User: A tryptophan on one of the target's helices stands out at this site, close to a strand that carries a phenylalanine and a histidine. The target is a DUF4406 domain-containing protein, possibly just one domain of it, and the binder is a nanobody.

Target sequence: MKIYLSGPISGIENYKENFAAAEREAREKLSDWEPEIFNPANIILPKDATHEDYMKICMQKLADCDTIYMLNGWQESRGACREYGYALGRQMAIFHQPKPEKDKTFAERVMDKLKRIYEEDSK

Starting nanobody: QVQLVESGGGSVQAGGSLRLSCAASGTTSDIYSMGWFRQAPGKEREGVAALNVEFGQTYYADSVKGRFTVSLDNAKNTVYLQMNSLKPEDTALYYCAAGNFYGPGMLVASFYDYWGQGTQVTVSA

Here is the predicted structure of the unmutated complex.
Amino acid sequence: MKIYLSGPISGIENYKENFAAAEREAREKLSDWEPEIFNPANIILPKDATHEDYMKICMQKLADCDTIYMLNGWQESRGACREYGYALGRQMAIFHQPKPEKDKTFAERVMDKLKRIYEEDSK
Amino acid sequence: QVQLVESGGGSVQAGGSLRLSCAASGTTSDIYSMGWFRQAPGKEREGVAALNVEFGQTYYADSVKGRFTVSLDNAKNTVYLQMNSLKPEDTALYYCAAGNFYGPGMLVASFYDYWGQGTQVTVSA
């Protein structure tokens, strides 16, 4: 199993920590498959490399993977959206990082609470 | 966290039908896939049927194609398994599962994060 981590990098101060956490999560979840994980946050490029050079390397590595792991916030990243579209087109296995409880909207949190209360009372 | 509660199991004669239900509760916005697995005594757990929650694509084991139908009621966060033309070899403990993935491996048990307690289906000759 070859896993590509996909998520926001540009404009994110702690992106390396986000990708490192996602790498640990994916490795633990899928440990029975002995996954090889490509972490694009760890790519080292020459000083004169462009954003396009970076994305080209990432797409080449993605093409070598059979699985993609989508980090939270990927929908707001053009690069991650491009990678997601590629994974859909190749019918790759697509995993989504679980949302933290605090990242849900107020309405979502209220609805989840009401659903739990209602179902418990309906026993 | 997600809780899954199965119902609808029971005993039936060969050729009969049963409908299993699995109600999902908790943080259901994290669910991208739901599926049914089964385990007969002395055998490994095997995938039976699954669906992609977002796009509605369905997946079936070859042994159940044309006999079993998986469906989803989004309003109730409930997945169903309609089992028709039941055979004695369908006898097993049936589990509902939910995961945060889709694509290849929809019938692979190790990809699923959340599991119900199981419901027994017994098909007599």

How should I read the results?

Reply: Every structure and binding outcome here is computed, and none is measured. Numbering runs sequentially along each chain, with no antibody scheme. Each mutant is made from the current lead, initially the starting nanobody, and compared with it.

User: What does F111N do in the binder's CDR3?

Reply: It is predicted to impair binding severely. F111 lies against the target's M1, L30, W33 and F95, and its backbone hydrogen-bonds to K29. The mutant has no reliable placement on the target, probably because a small polar amide suits this greasy patch poorly.

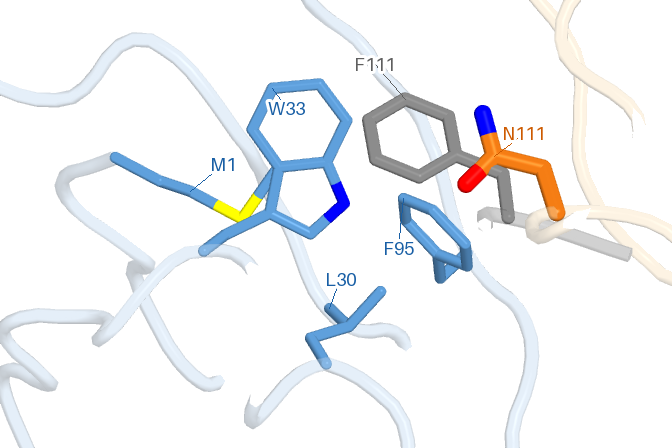
F111N beside target M1, L30, W33 and F95, with the old side chain gray, the new one orange and target residues blue. Only one of the repeated predictions is pictured each time, with dashes for its possible hydrogen bonds; the text follows the consensus of the predictions, so the two can differ.

User: And Y32D, in CDR1?

Reply: That mutation is expected to hurt. The binder's Y32 rests against target H96, and with aspartate the docking becomes uncertain. A short carboxylate presumably cannot replace the broad surface that an aromatic ring offers the histidine.

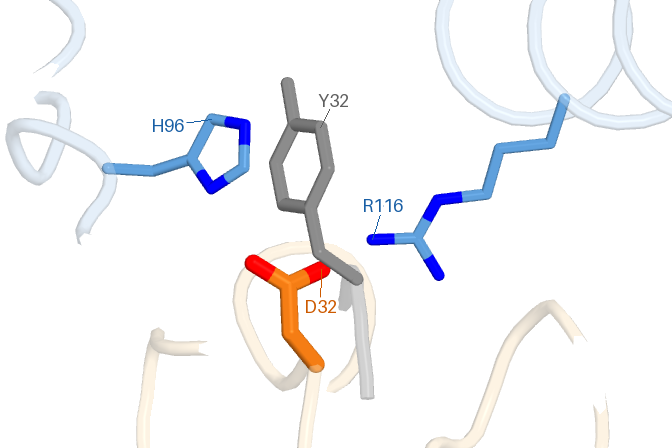
Y32D with target H96 and R116.

User: How does D113Y fare in CDR3?

Reply: It is predicted to be harmful. Binder D113 forms a salt bridge with target K29, which a neutral tyrosine cannot keep. No dependable pose emerges to show the ring gaining anything in return.

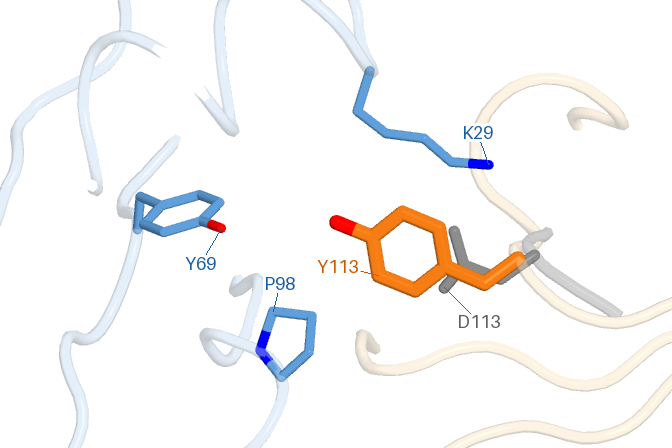
D113Y near target K29, Y69 and P98.

User: What about F101W, in the same loop?

Reply: The prediction is that it impairs binding greatly. The binder's F101 packs against target F95, whereas the tryptophan mutant has no convincing binding arrangement. The larger indole may not fit the space beside that strand.

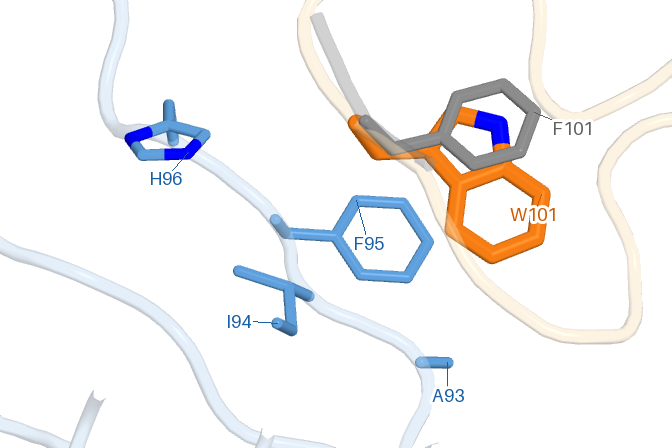
F101W alongside target A93, I94, F95 and H96.

User: What happens with N100D next door?

Reply: Expect it to hurt badly. Binder N100 pairs backbone to backbone with target H96 and makes a further hydrogen bond to that residue's main chain. The mutant cannot be placed with confidence. Aspartate has nearly the same shape, but it adds a charge and lacks the amide's hydrogen-bond donor, and either difference could matter.

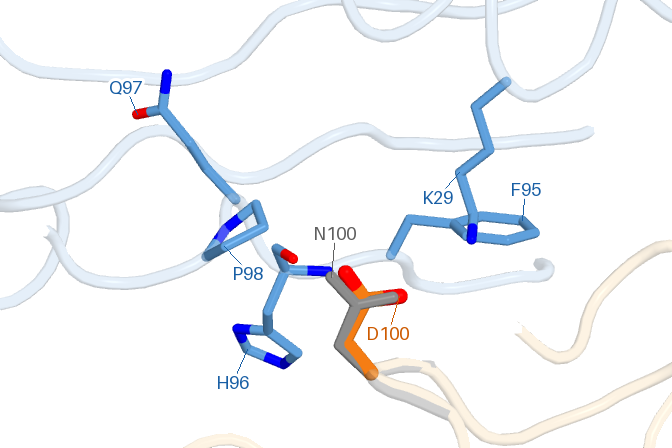
N100D, laid onto the earlier design's pose, with target K29, F95, H96, Q97 and P98.

User: And D113I?

Reply: Isoleucine is predicted to impair binding. Like tyrosine, it removes the charge that pairs with target K29 and leaves the pose unresolved. A branched hydrocarbon apparently offers too little to make up for the salt bridge.

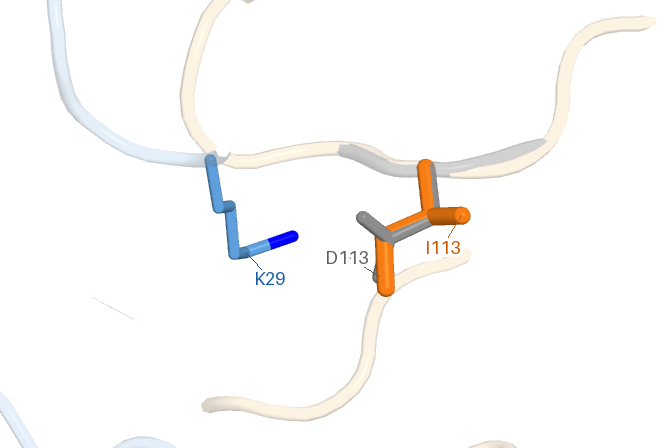
D113I, laid onto the earlier design's pose, next to target K29.

User: What does T27P do in CDR1?

Reply: It is predicted to be harmless, though no real gain. Neither threonine nor proline at this binder position keeps a consistent contact with the target. Proline restricts the backbone, which the loop seems to tolerate, and the current lead keeps T27.

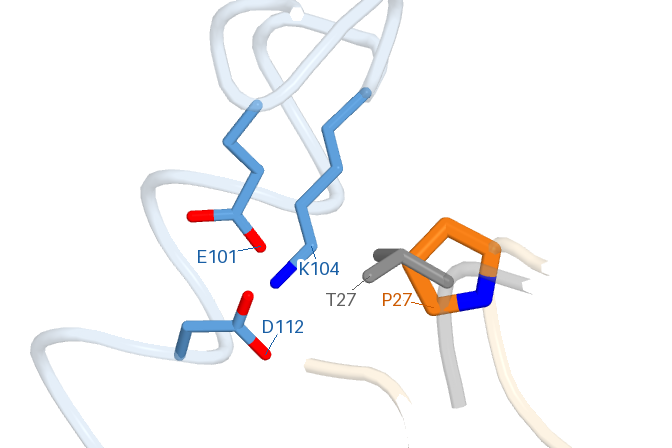
T27P with target E101, K104 and D112.

User: And nearby S29L?

Reply: This mutation is expected to make little difference. The binder's serine only grazes target K104, and leucine brushes K99 instead. The extra hydrophobic surface seems to find little to cover at this edge, so the mutant is set aside.

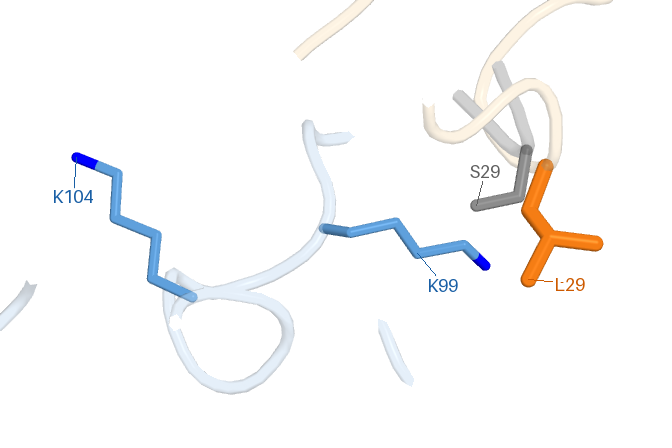
S29L near target K99 and K104.

User: Back in CDR3, how does G103V do?

Reply: It is predicted to be very harmful. Binder G103 makes only glancing contact with target M92, yet the valine mutant has no trustworthy pose. That contact alone hardly explains the loss. Glycine may allow a backbone turn or a close approach that a branched side chain prevents.

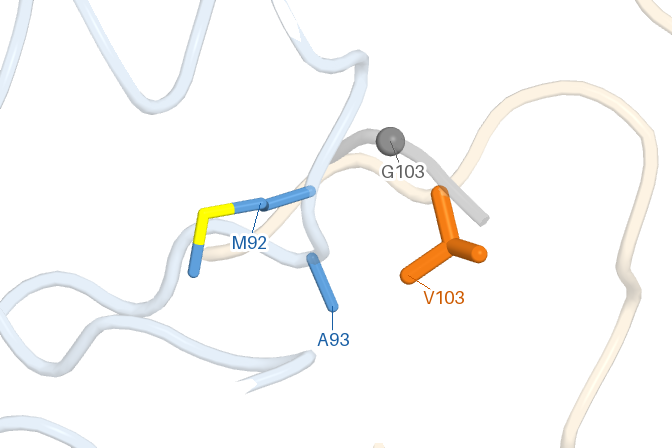
G103V, laid onto the earlier design's pose, beside target M92 and A93.

User: What about Y102D?

Reply: The mutation is expected to hurt. Binder Y102 hydrogen-bonds to target Y84, leans on L88 and I94, and pairs its backbone with I94. With aspartate, the complex is poorly defined. The backbone pairing could survive in principle, so the likelier cost is exchanging a long ring for a charge beside hydrophobic residues.

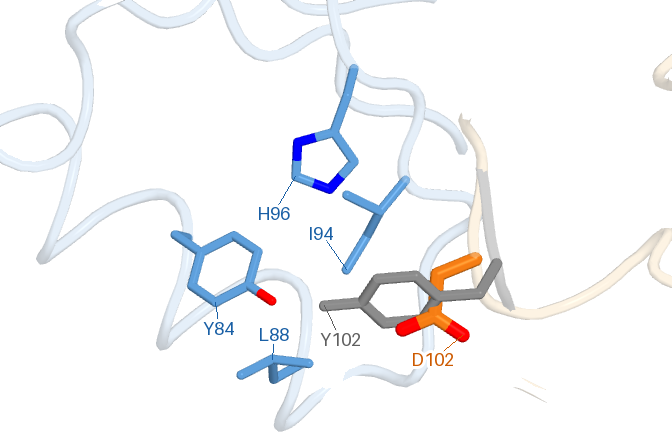
Y102D among target Y84, L88, I94 and H96.

User: What does D113W do?

Reply: It is predicted to improve binding, and this mutant becomes the current lead. The salt bridge goes, as does the hydrogen bond from binder F111's backbone to target K29. In exchange, W113 packs against the target's K29, Y69, F95 and P98. Since tyrosine and isoleucine both fall short, hydrophobicity alone seems insufficient. The broad indole may be large enough to span these residues and repay the lost charge pair.

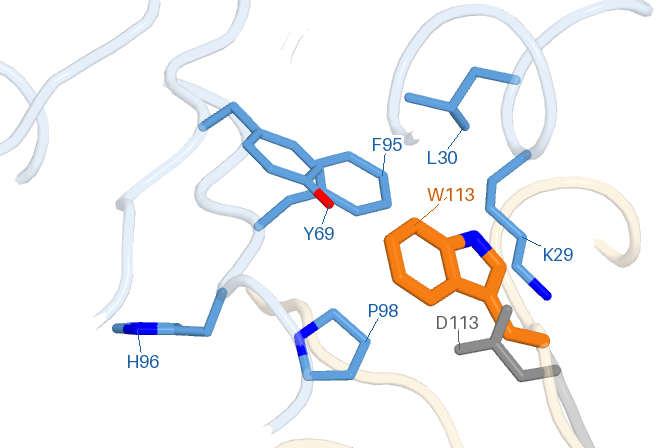
D113W with target K29, L30, Y69, F95, H96 and P98.

User: With W113 in place, what about D30N in CDR1?

Reply: It is expected to help, and N30 joins W113 in the current lead. The binder's D30 already touches target P98 and hydrogen-bonds to the backbone of K99. Asparagine keeps both contacts and also packs against K99. A neutral amide may settle more easily here because it costs less to strip of water than a carboxylate does.

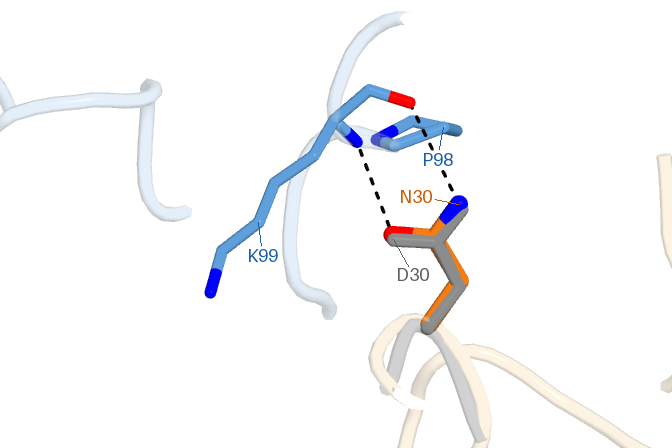
D30N beside target P98 and K99, with the old binder laid onto the new pose.

User: How does F101L fare?

Reply: Leucine is predicted to impair binding sharply. It replaces the binder ring that meets target F95, and no credible pose remains. With both the larger tryptophan and the smaller leucine faring so poorly, this position appears to need phenylalanine's particular size and flat shape.

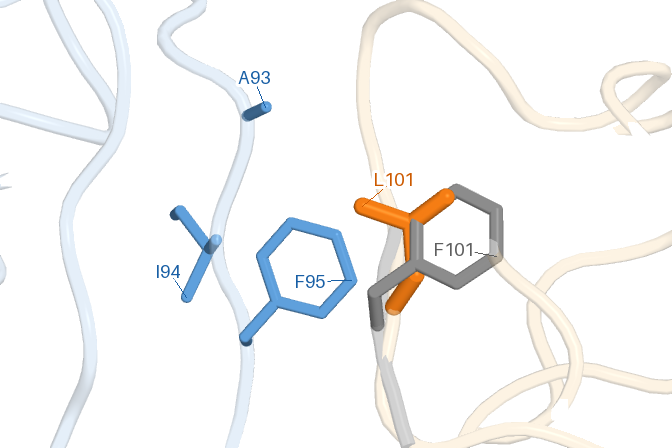
F101L against target A93, I94 and F95.

User: And V108I, farther along CDR3?

Reply: The mutation is predicted to be neutral. Valine and isoleucine both sit against target W33, so the added carbon brings no new partner. Either small branched side chain seems adequate, and the current lead retains V108.

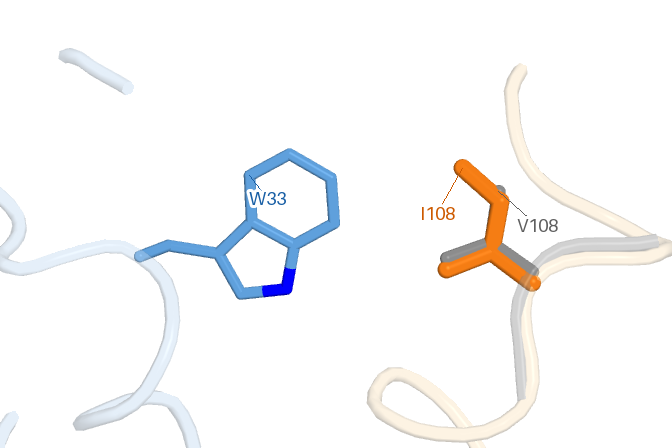
V108I next to target W33.

User: What does Y32D do now that the binder carries N30 and W113?

Reply: Again it is expected to hurt. This time there is a pose to inspect, in which D32 hydrogen-bonds to target H96 in place of the ring's packing. Over in CDR3, binder P104 loses touch with target Q91 and M92. The new hydrogen bond apparently does not cover those losses.

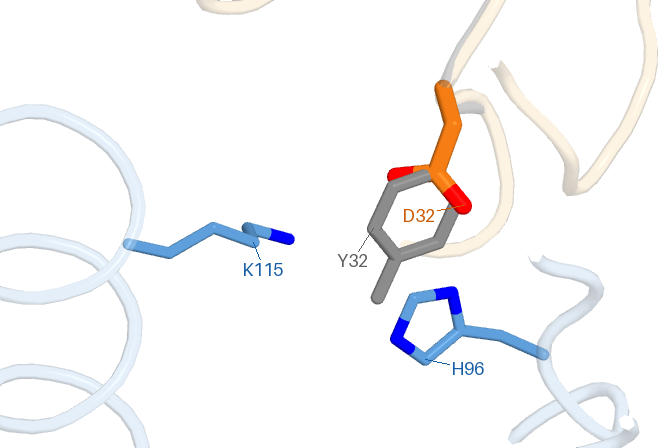
Y32D with target H96 and K115, the old binder laid onto the new pose.

User: What about going back with W113D?

Reply: The reversal is predicted to be harmful. Aspartate restores the salt bridge to target K29 but gives up the tryptophan's packing on K29, Y69, F95 and P98. This supports the view that broad contact is worth more here than the charge pair, with N30 present as well. W113 stays.

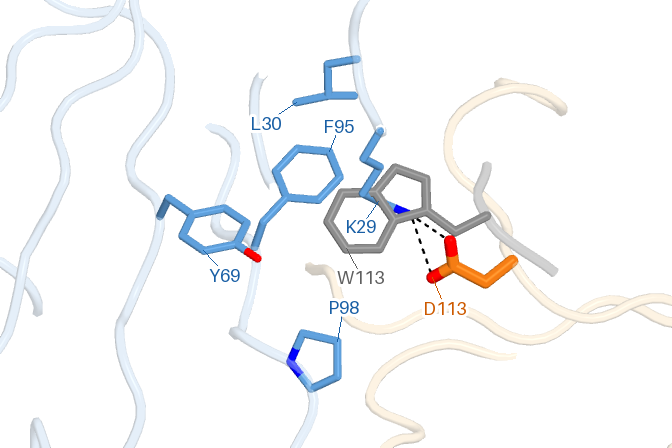
W113D near target K29, L30, Y69, F95 and P98.

User: And F111L?

Reply: It is predicted to improve binding greatly, making this mutant the current lead. Where the binder's phenylalanine touches target M1, L30, W33 and F95, leucine touches only W33. Meanwhile binder Y102 gains a hydrogen bond to target H96 and loses its packing on L88.

The local contacts alone do not explain such a gain. One possibility is that a smaller hydrophobic residue lets CDR3 seat itself better along the strand. Asparagine is also smaller but polar, which could account for its poor result, although it is evaluated without N30 and W113.

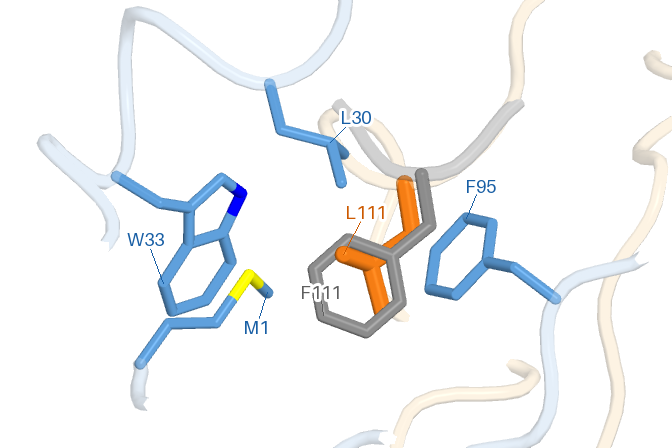
F111L with target M1, L30, W33 and F95.

User: What does Q57R do in CDR2?

Reply: Arginine is expected to hurt a great deal, so Q57 stays. Neither side chain at this binder position holds a steady contact with the target, but the mutant loses the hydrogen bond between binder Y102 and target H96. The effect looks indirect, and the contacts do not reveal how it arises.

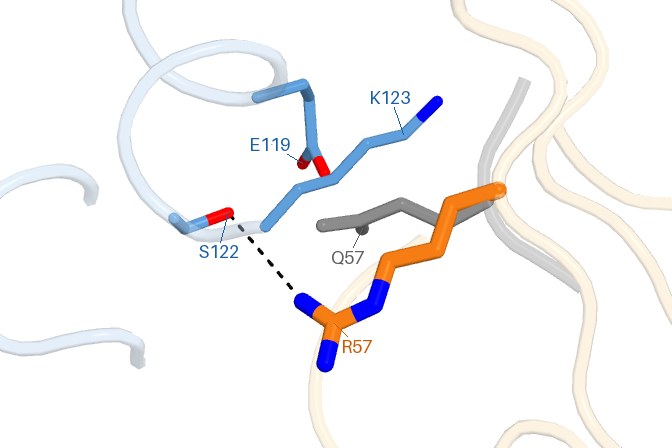
Q57R with target E119, S122 and K123, the old binder laid onto the new pose.

User: Which design comes out best overall?

Reply: The one combining D30N, F111L and D113W. It is predicted to bind far better than the starting nanobody, and its interface is modelled with confidence.

Final nanobody: QVQLVESGGGSVQAGGSLRLSCAASGTTSNIYSMGWFRQAPGKEREGVAALNVEFGQTYYADSVKGRFTVSLDNAKNTVYLQMNSLKPEDTALYYCAAGNFYGPGMLVASLYWYWGQGTQVTVSA

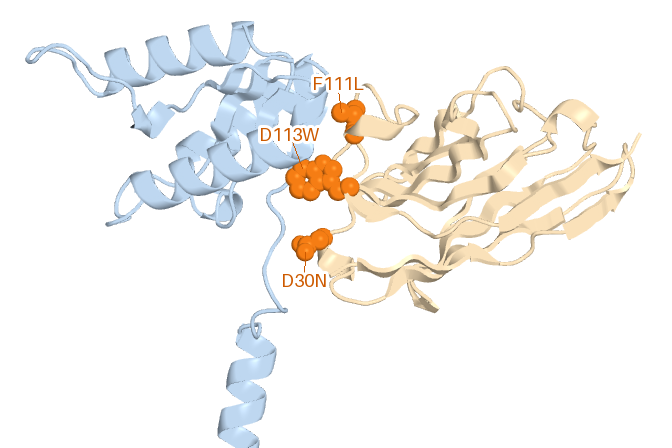
The whole final complex, with the target pale blue, the binder pale orange and the side chains that differ from the start as orange spheres.

User: So what does this target want from a binder?

Reply: The predictions favor a CDR3 that lies along the target's strand from A93 to H96, with binder N100 and Y102 pairing their backbones with target H96 and I94. In that stretch they favor asparagine at 100, phenylalanine at 101 against target F95, tyrosine at 102 reaching target Y84 and H96, and glycine at 103.

Against target W33, they favor modest hydrophobic side chains: leucine at binder position 111, and valine or isoleucine at 108. At 113, they prefer tryptophan spread across target K29, Y69, F95 and P98. In CDR1, the favored residues are asparagine at 30, beside target P98 and K99, and tyrosine at 32, against target H96. Binder S110 also hydrogen-bonds to target W33, while binder P104 and F55 touch target A93 and L88 respectively, but no mutant tests these positions.

The predictions argue against aspartate at binder positions 32, 100 and 102, tryptophan or leucine at 101, valine at 103 and asparagine at 111. They also disfavor trading the salt bridge at 113 for tyrosine or isoleucine, and placing arginine at 57, even though that position makes no steady contact with the target.